# Mutating a nanobody against an HMA domain-containing protein

The target is an HMA domain-containing protein from Actinomycetes, or possibly one domain of it.

Target sequence: MTTTVNVAGMTCGHCVSSVKEELAEVPGVTAVDVDLHSGGVSPVTIESSRELAPAEITEAVAEAGYSVA

Starting nanobody, numbered sequentially along its chain: QVQLVESGGGLVQAGGSLRLSCAASGSTISLYAMGWYRQAPGKERELVAAISRRGRPLYYADSVKGRFTISRDNAKNTVYLQMNSLKPEDTAVYYCAARLRGYLYDYWGQGTQVTVSS

A model of the two together, with the target as the first chain:
Amino acid sequence: MTTTVNVAGMTCGHCVSSVKEELAEVPGVTAVDVDLHSGGVSPVTIESSRELAPAEITEAVAEAGYSVA
Amino acid sequence: QVQLVESGGGLVQAGGSLRLSCAASGSTISLYAMGWYRQAPGKERELVAAISRRGRPLYYADSVKGRFTISRDNAKNTVYLQMNSLKPEDTAVYYCAARLRGYLYDYWGQGTQVTVSS
């Protein structure tokens, strides 16, 4: 299953790593790809072995310090 | 490489409680997100509960919400599943799983049997 969300507020590679680490903790996540658009909205593509509730993604992104747009 | 051993399973009457433990060795669990899965005979393994490396619950299956609680004690290198108000449908082998920070695969324990009689 593939889910794409837009994440605001990312500016650098450390930001990308933080988002990936938090999303990787979500059970069932198998891949995370970040298309960084520094200073804007960056698409994040999440592959998973189960359906992810929107709140699971939103909370992981918030834990990394960013927000789903 | 982390190694996981589950314990605390057994036979219990419906309405009863059990606490499962998952003891880790070979690495500190402070670097891992942890989870409990279960598999009943003839069924697919299902995710029951998960907890972040910092101790925030990440997930509970709808069938266990309000009855089960995942927790961790990093000082004892152990993760727990407190199971209350047990039902016969909770009967399964329960597995502990660990995911290292930044990685996308899990390490698994051997499982502990929980049997709930009606």

All structures and effects on binding here are computed by a model, not measured.

## Round 1: R53I/R54K

Is R53I/R54K an upgrade? Yes, it is a predicted upgrade, and it becomes the working design.

Both positions lie in the binder's CDR2 loop. Arg53 forms salt bridges with the target's Glu22 and Glu25. Ile53 gives these up but still rests against Glu25 and keeps a backbone hydrogen bond to it. Next door, Lys54 only grazes the target's Glu63, where Arg54 made a salt bridge. The binder's Arg101 also loses its contact with the target's Glu21.

These lost contacts do not explain the gain, and neither mutation can be credited alone. They do suggest that even an acidic surface need not reward every salt bridge.

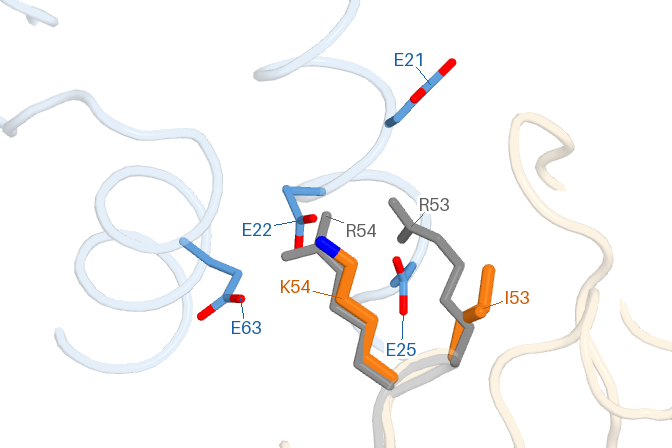
R53I/R54K is shown near the target's Glu21, Glu22, Glu25 and Glu63, with old side chains in gray, new ones in orange and target residues in blue. Only one of the repeated predictions is pictured each time, with dashes for its possible hydrogen bonds; the text goes by what most predictions agree on, which may be fewer bonds.

## Round 2: R56L

Should you prioritize R56L when choosing which binders to make? No, deprioritize it, because predicted binding falls sharply.

In the working design, Arg56 of CDR2 makes salt bridges with Glu59 and Glu63 on a target helix. With leucine there, the model finds no reliable placement for the binder. Leucine is shorter and uncharged, so the likely problem is that it cannot pair with those carboxylates.

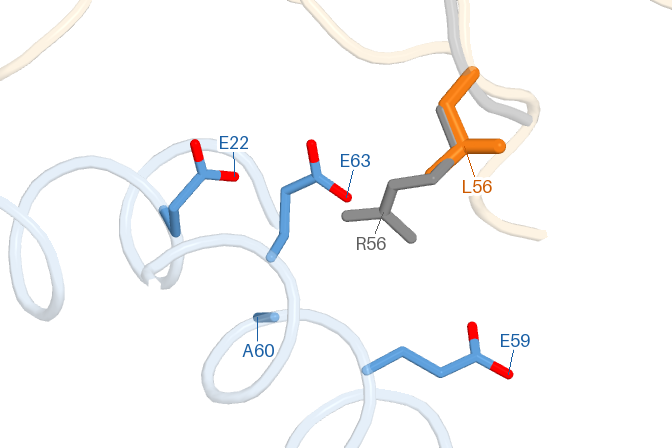
R56L is overlaid on the earlier design's pose, beside the target's Glu22, Glu59, Ala60 and Glu63.

## Round 3: R56T

Is R56T harmful or helpful? Very harmful, according to the prediction.

Threonine also removes the binder's salt bridges to the target's Glu59 and Glu63, and again no convincing complex emerges. Its hydroxyl can form hydrogen bonds, but it has neither arginine's reach nor its charge. Since a polar and a hydrophobic replacement both fare badly, those two features are probably what the position needs.

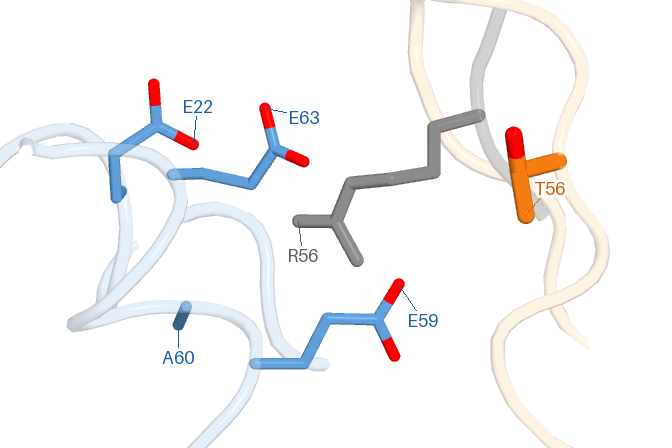
R56T is shown with the target's Glu22, Glu59, Ala60 and Glu63.

## Round 4: L58F

Is L58F an upgrade? No, it is predicted to be a large downgrade.

The binder's Leu58, in CDR2, lies against the target's Glu25. Such a contact makes chemical sense because glutamate has a nonpolar stem beneath its charged tip. Phenylalanine is hydrophobic too, but its rigid ring may not fit the same space. The variant's binding geometry is too uncertain to confirm a clash.

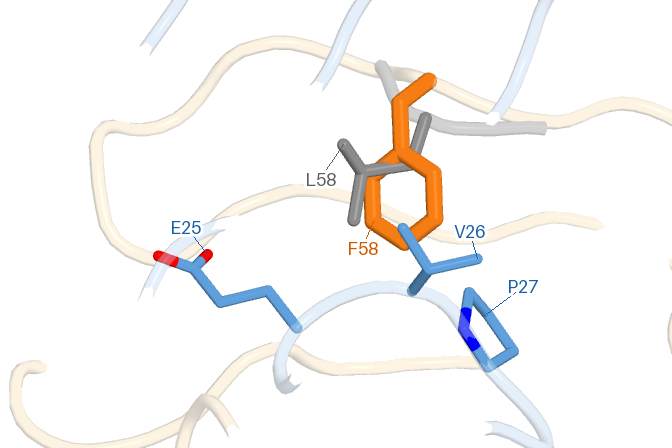
L58F is superimposed on the earlier design's pose, next to the target's Glu25, Val26 and Pro27.

## Round 5: S52N/I53K

Does S52N/I53K deserve priority among the binders you make? No, binding is expected to drop steeply.

In CDR2, Ser52 brushes the target's Glu25, while Ile53 sits against it and provides the backbone hydrogen bond. After the double mutation, the model cannot settle on a bound arrangement. Positive charge at position 53 is unlikely to be the whole cause, since the starting design docks with arginine there. Asparagine might crowd position 52, but the two effects cannot be separated.

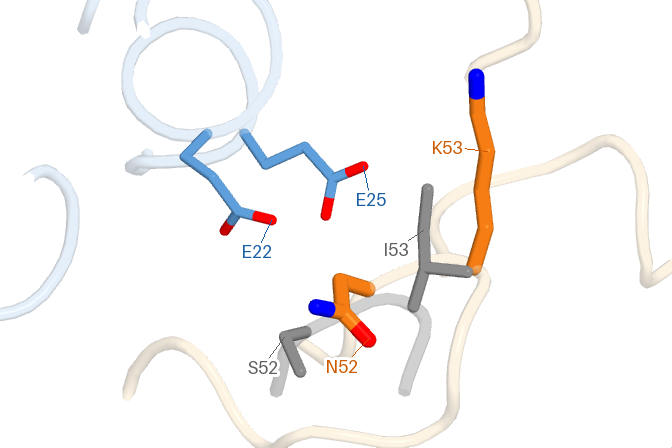
S52N/I53K is shown beside the target's Glu22 and Glu25.

## Round 6: S52G

Does S52G harm or help? It appears to harm predicted binding.

Like serine, glycine at binder position 52 makes only glancing contact with the target's Glu25. The binder's Lys54 even gains a salt bridge to the target's Glu22, so the contacts do not account for the decline. One possibility is that glycine loosens CDR2, making its bound shape more costly to hold.

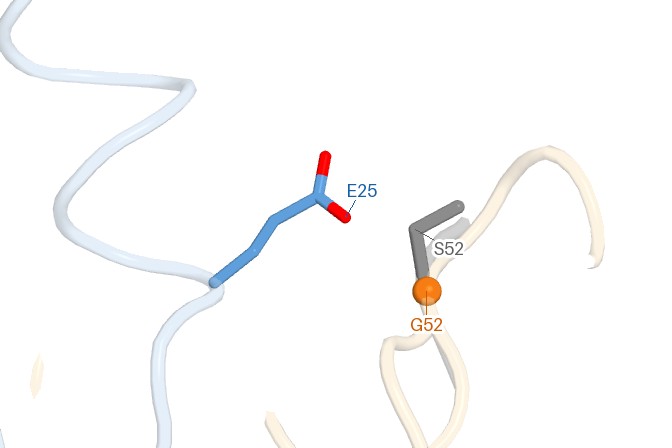
S52G is shown next to the target's Glu25.

## Round 7: L58Y

Is L58Y an upgrade? No, the model predicts a severe downgrade.

Tyrosine replaces the binder leucine that leans on the target's Glu25, and no trustworthy docking results. It offers a hydroxyl that phenylalanine lacks, yet fares poorly too. The feature they share is a bulky ring, which suggests that shape limits what position 58 accepts.

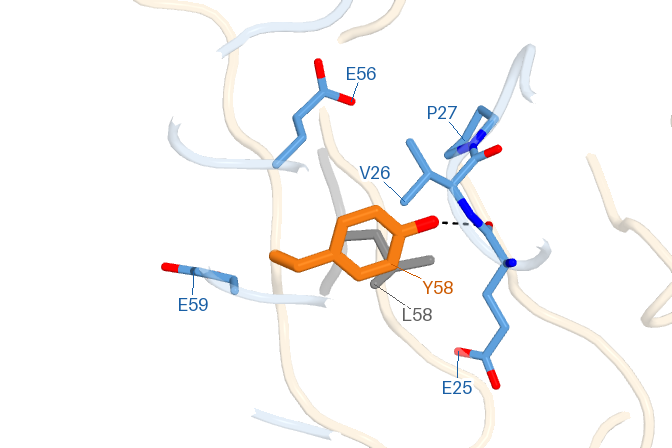
L58Y is shown with the target's Glu25, Val26, Pro27, Glu56 and Glu59.

## Round 8: R99N

Should R99N move up your list of binders to make? No, move it down, as computed binding weakens greatly.

Arg99, in the binder's CDR3, hydrogen-bonds to the backbone of the target's Ala24 and Val29, where a helix gives way to a loop. Arginine suits such a site because its long side chain ends in a broad group that can donate to backbone carbonyls. Asparagine is also a donor but is probably too short to span the gap, and the model no longer places the binder with confidence.

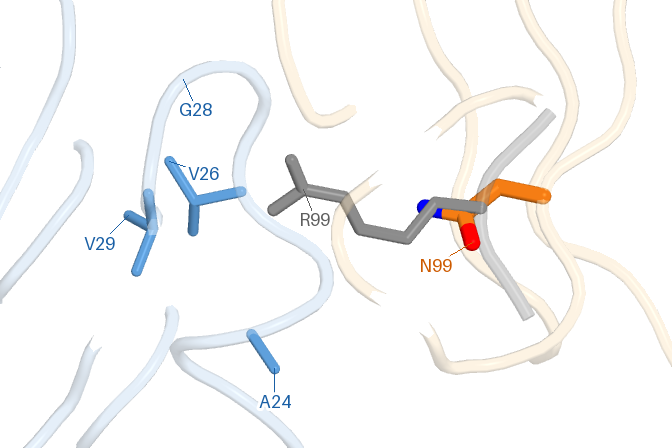
R99N is shown near the target's Ala24, Val26, Gly28 and Val29.

## Round 9: L104W

Is L104W harmful or helpful? Harmful, going by the prediction.

Leu104 of CDR3 nestles against the target's Ala24, Val29 and Thr30. Tryptophan keeps those contacts and extends to the target's Ala31 and Val32. Covering more surface does not pay here, perhaps because the large ring fits less comfortably than leucine on this patch of small side chains.

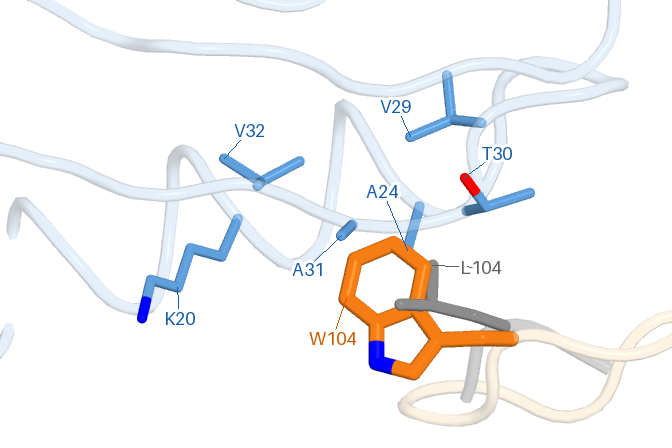
L104W is shown with the target's Lys20, Ala24, Val29, Thr30, Ala31 and Val32.

## Round 10: Y103Q

Is Y103Q an upgrade? Yes, the model rates it an upgrade, and it joins R53I/R54K in the working design.

Position 103 of CDR3 only skims the target's Ala24, whether it holds tyrosine or glutamine, so no new contact explains the gain. A flexible polar side chain may suit this edge of the interface better than an aromatic ring, or it may help the loop position its neighbors.

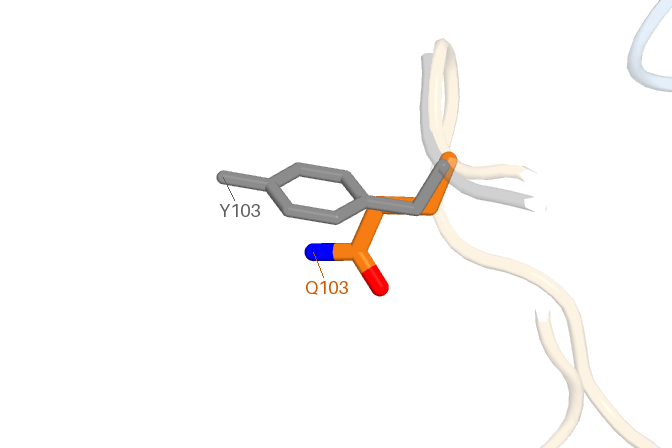
Y103Q is shown alone, with no target residue close enough to draw.

## Round 11: S52V/L58I

Should you put S52V/L58I ahead of the working design? No, its predicted binding is weaker.

The two CDR2 mutations shift contact in opposite directions. Val52 presses on the target's Glu25, which serine scarcely reached. Ile58 gives up leucine's firm contact with Glu25 and only grazes the target's Glu25, Val26 and Pro27. Isoleucine branches closer to the backbone than leucine and may fill this space less well, although either mutation could be responsible.

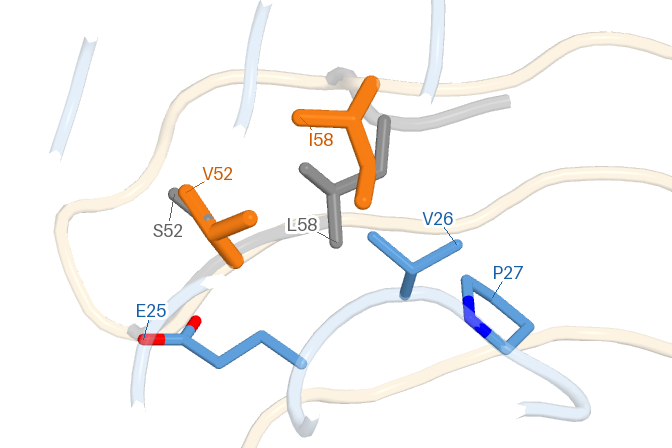
S52V/L58I is shown beside the target's Glu25, Val26 and Pro27.

## Round 12: L31D

Is L31D harmful or helpful? Helpful, the model suggests, so it is carried into the working design.

Neither leucine nor aspartate at this CDR1 position keeps a steady contact with the target, which leaves the gain unexplained by the interface. The effect may be indirect, through the loop's shape or the removal of an exposed hydrophobic group. Away from direct contact, an added negative charge seems acceptable despite the target's many glutamates.

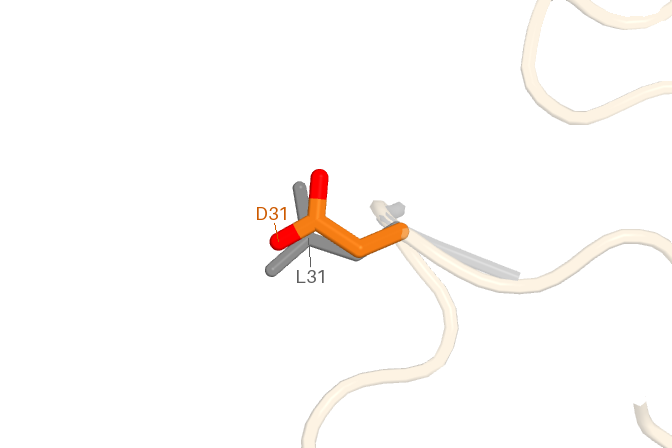
L31D is shown without target residues, as none lies near enough to include.

## Round 13: R56S/G102Q

Is R56S/G102Q an upgrade? No, it is computed to be a major downgrade.

Serine removes the salt bridges from the binder's Arg56 to the target's Glu59 and Glu63. Glutamine adds bulk at Gly102 of CDR3, which lightly touches the target's Glu21 and Ala24. The pair yields no dependable model of the complex. Given rounds 2 and 3, losing Arg56 could be enough to explain this, so little can be concluded about G102Q.

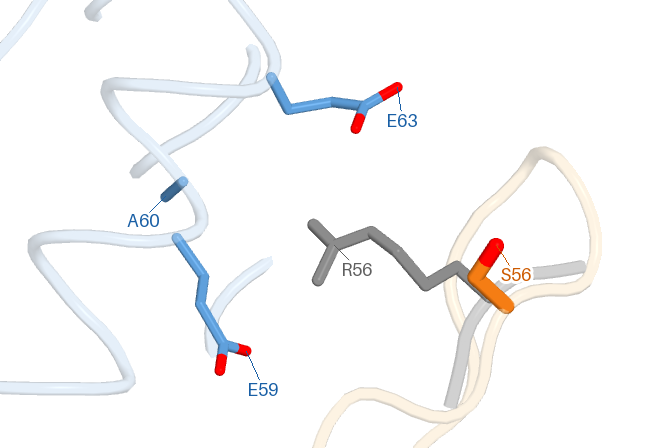
R56S is laid onto the earlier design's pose, near the target's Glu59, Ala60 and Glu63.

## Round 14: Y59L/R101E

Is Y59L/R101E worth prioritizing? No, set it aside, since modelled binding falls a long way.

In the working design, Tyr59 of CDR2 rests on the target's Glu56, and Arg101 of CDR3 is back against the target's Glu21. With both replaced, the binder's position becomes uncertain. Glutamate at 101 could repel Glu21, while leucine at 59 lacks tyrosine's broad face and reach. Both explanations are plausible, and this round cannot choose between them.

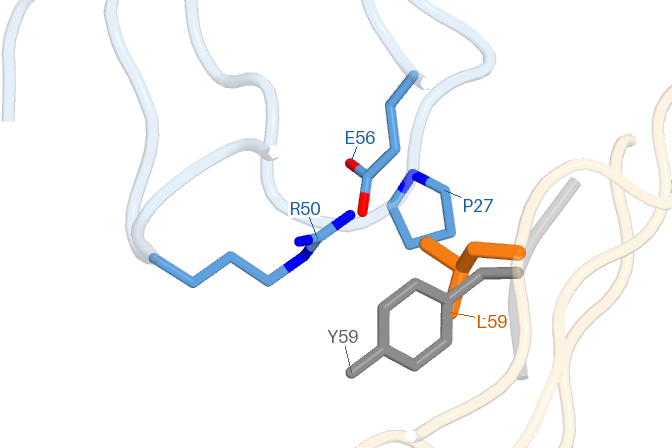
Y59L is shown with the target's Pro27, Arg50 and Glu56.

## Round 15: K54S

Is K54S harmful or helpful? Neither, apparently: predicted binding is about the same, and the working design keeps its lysine.

Lys54 of CDR2 has only a marginal contact with the target's Glu63, and serine has no lasting contact at all. Compare the binder's Arg56, which engages the same glutamate and is far more sensitive. A positive charge seems to matter here when it is well placed, and simply being near an acid is not enough.

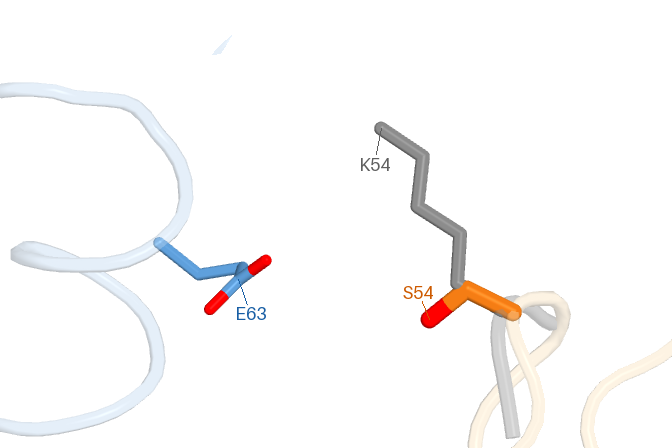
K54S is shown near the target's Glu63.

## Round 16: A33G

Is A33G an upgrade? No, the prediction is a steep downgrade.

Ala33 of CDR1 sets its methyl group against the target's Glu25, whereas glycine hardly reaches that residue. Removing the methyl probably leaves a gap in the packing around Glu25 and may also make the binder's backbone more flexible.

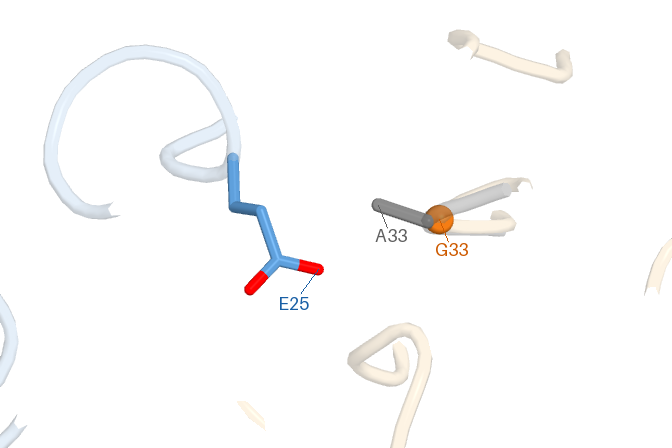
A33G is shown beside the target's Glu25.

## The resulting design

The best design overall is the working design from round 12, carrying L31D/R53I/R54K/Y103Q. Its predicted binding is far better than that of the starting nanobody, and its interface is modelled with confidence.

Final sequence: QVQLVESGGGLVQAGGSLRLSCAASGSTISDYAMGWYRQAPGKERELVAAISIKGRPLYYADSVKGRFTISRDNAKNTVYLQMNSLKPEDTAVYYCAARLRGQLYDYWGQGTQVTVSS

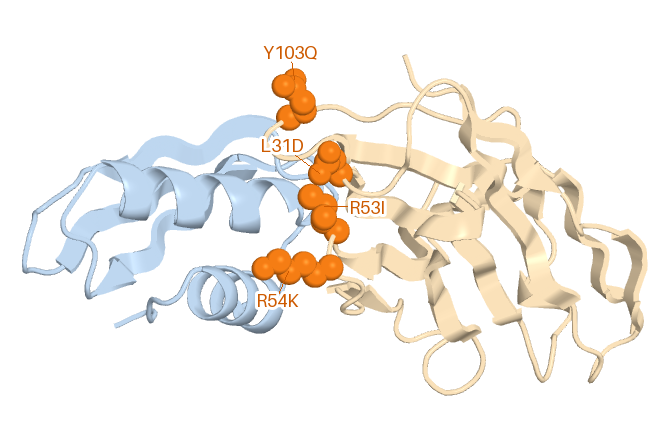
The whole final complex is shown with the target in pale blue, the binder in pale orange and the side chains that differ from the start as orange spheres.

## What this target wants from a binder

The predictions favor a close, mostly nonpolar fit around the target's Glu25. The binder supplies it with a small Ala33, an aliphatic Leu58 and Ile53, which also makes a backbone hydrogen bond. Serine fares best among the residues tried at position 52. Nearby, the binder's Ala50 and framework Leu47 cover the target's Pro27, with Leu47 also meeting the target's Arg50, though neither binder position was varied.

They also favor long, positively charged side chains at two binder positions: Arg56 to pair with the target's Glu59 and Glu63, and Arg99 to hydrogen-bond to the backbone of its Ala24 and Val29. A medium-sized hydrophobic residue, Leu104, suits the target's Ala24, Val29 and Thr30. The binder's Tyr59 and Arg101, against the target's Glu56 and Glu21, are worth keeping, although they were only tested together.

The predictions argue against replacing Arg56 or Arg99 with short neutral residues, putting aromatic rings at 58 or tryptophan at 104, and using glycine at 33 or 52. The binder's periphery offers more freedom: position 54 accepts lysine or serine, and polar Asp31 and Gln103 each improve predicted binding without making new contacts.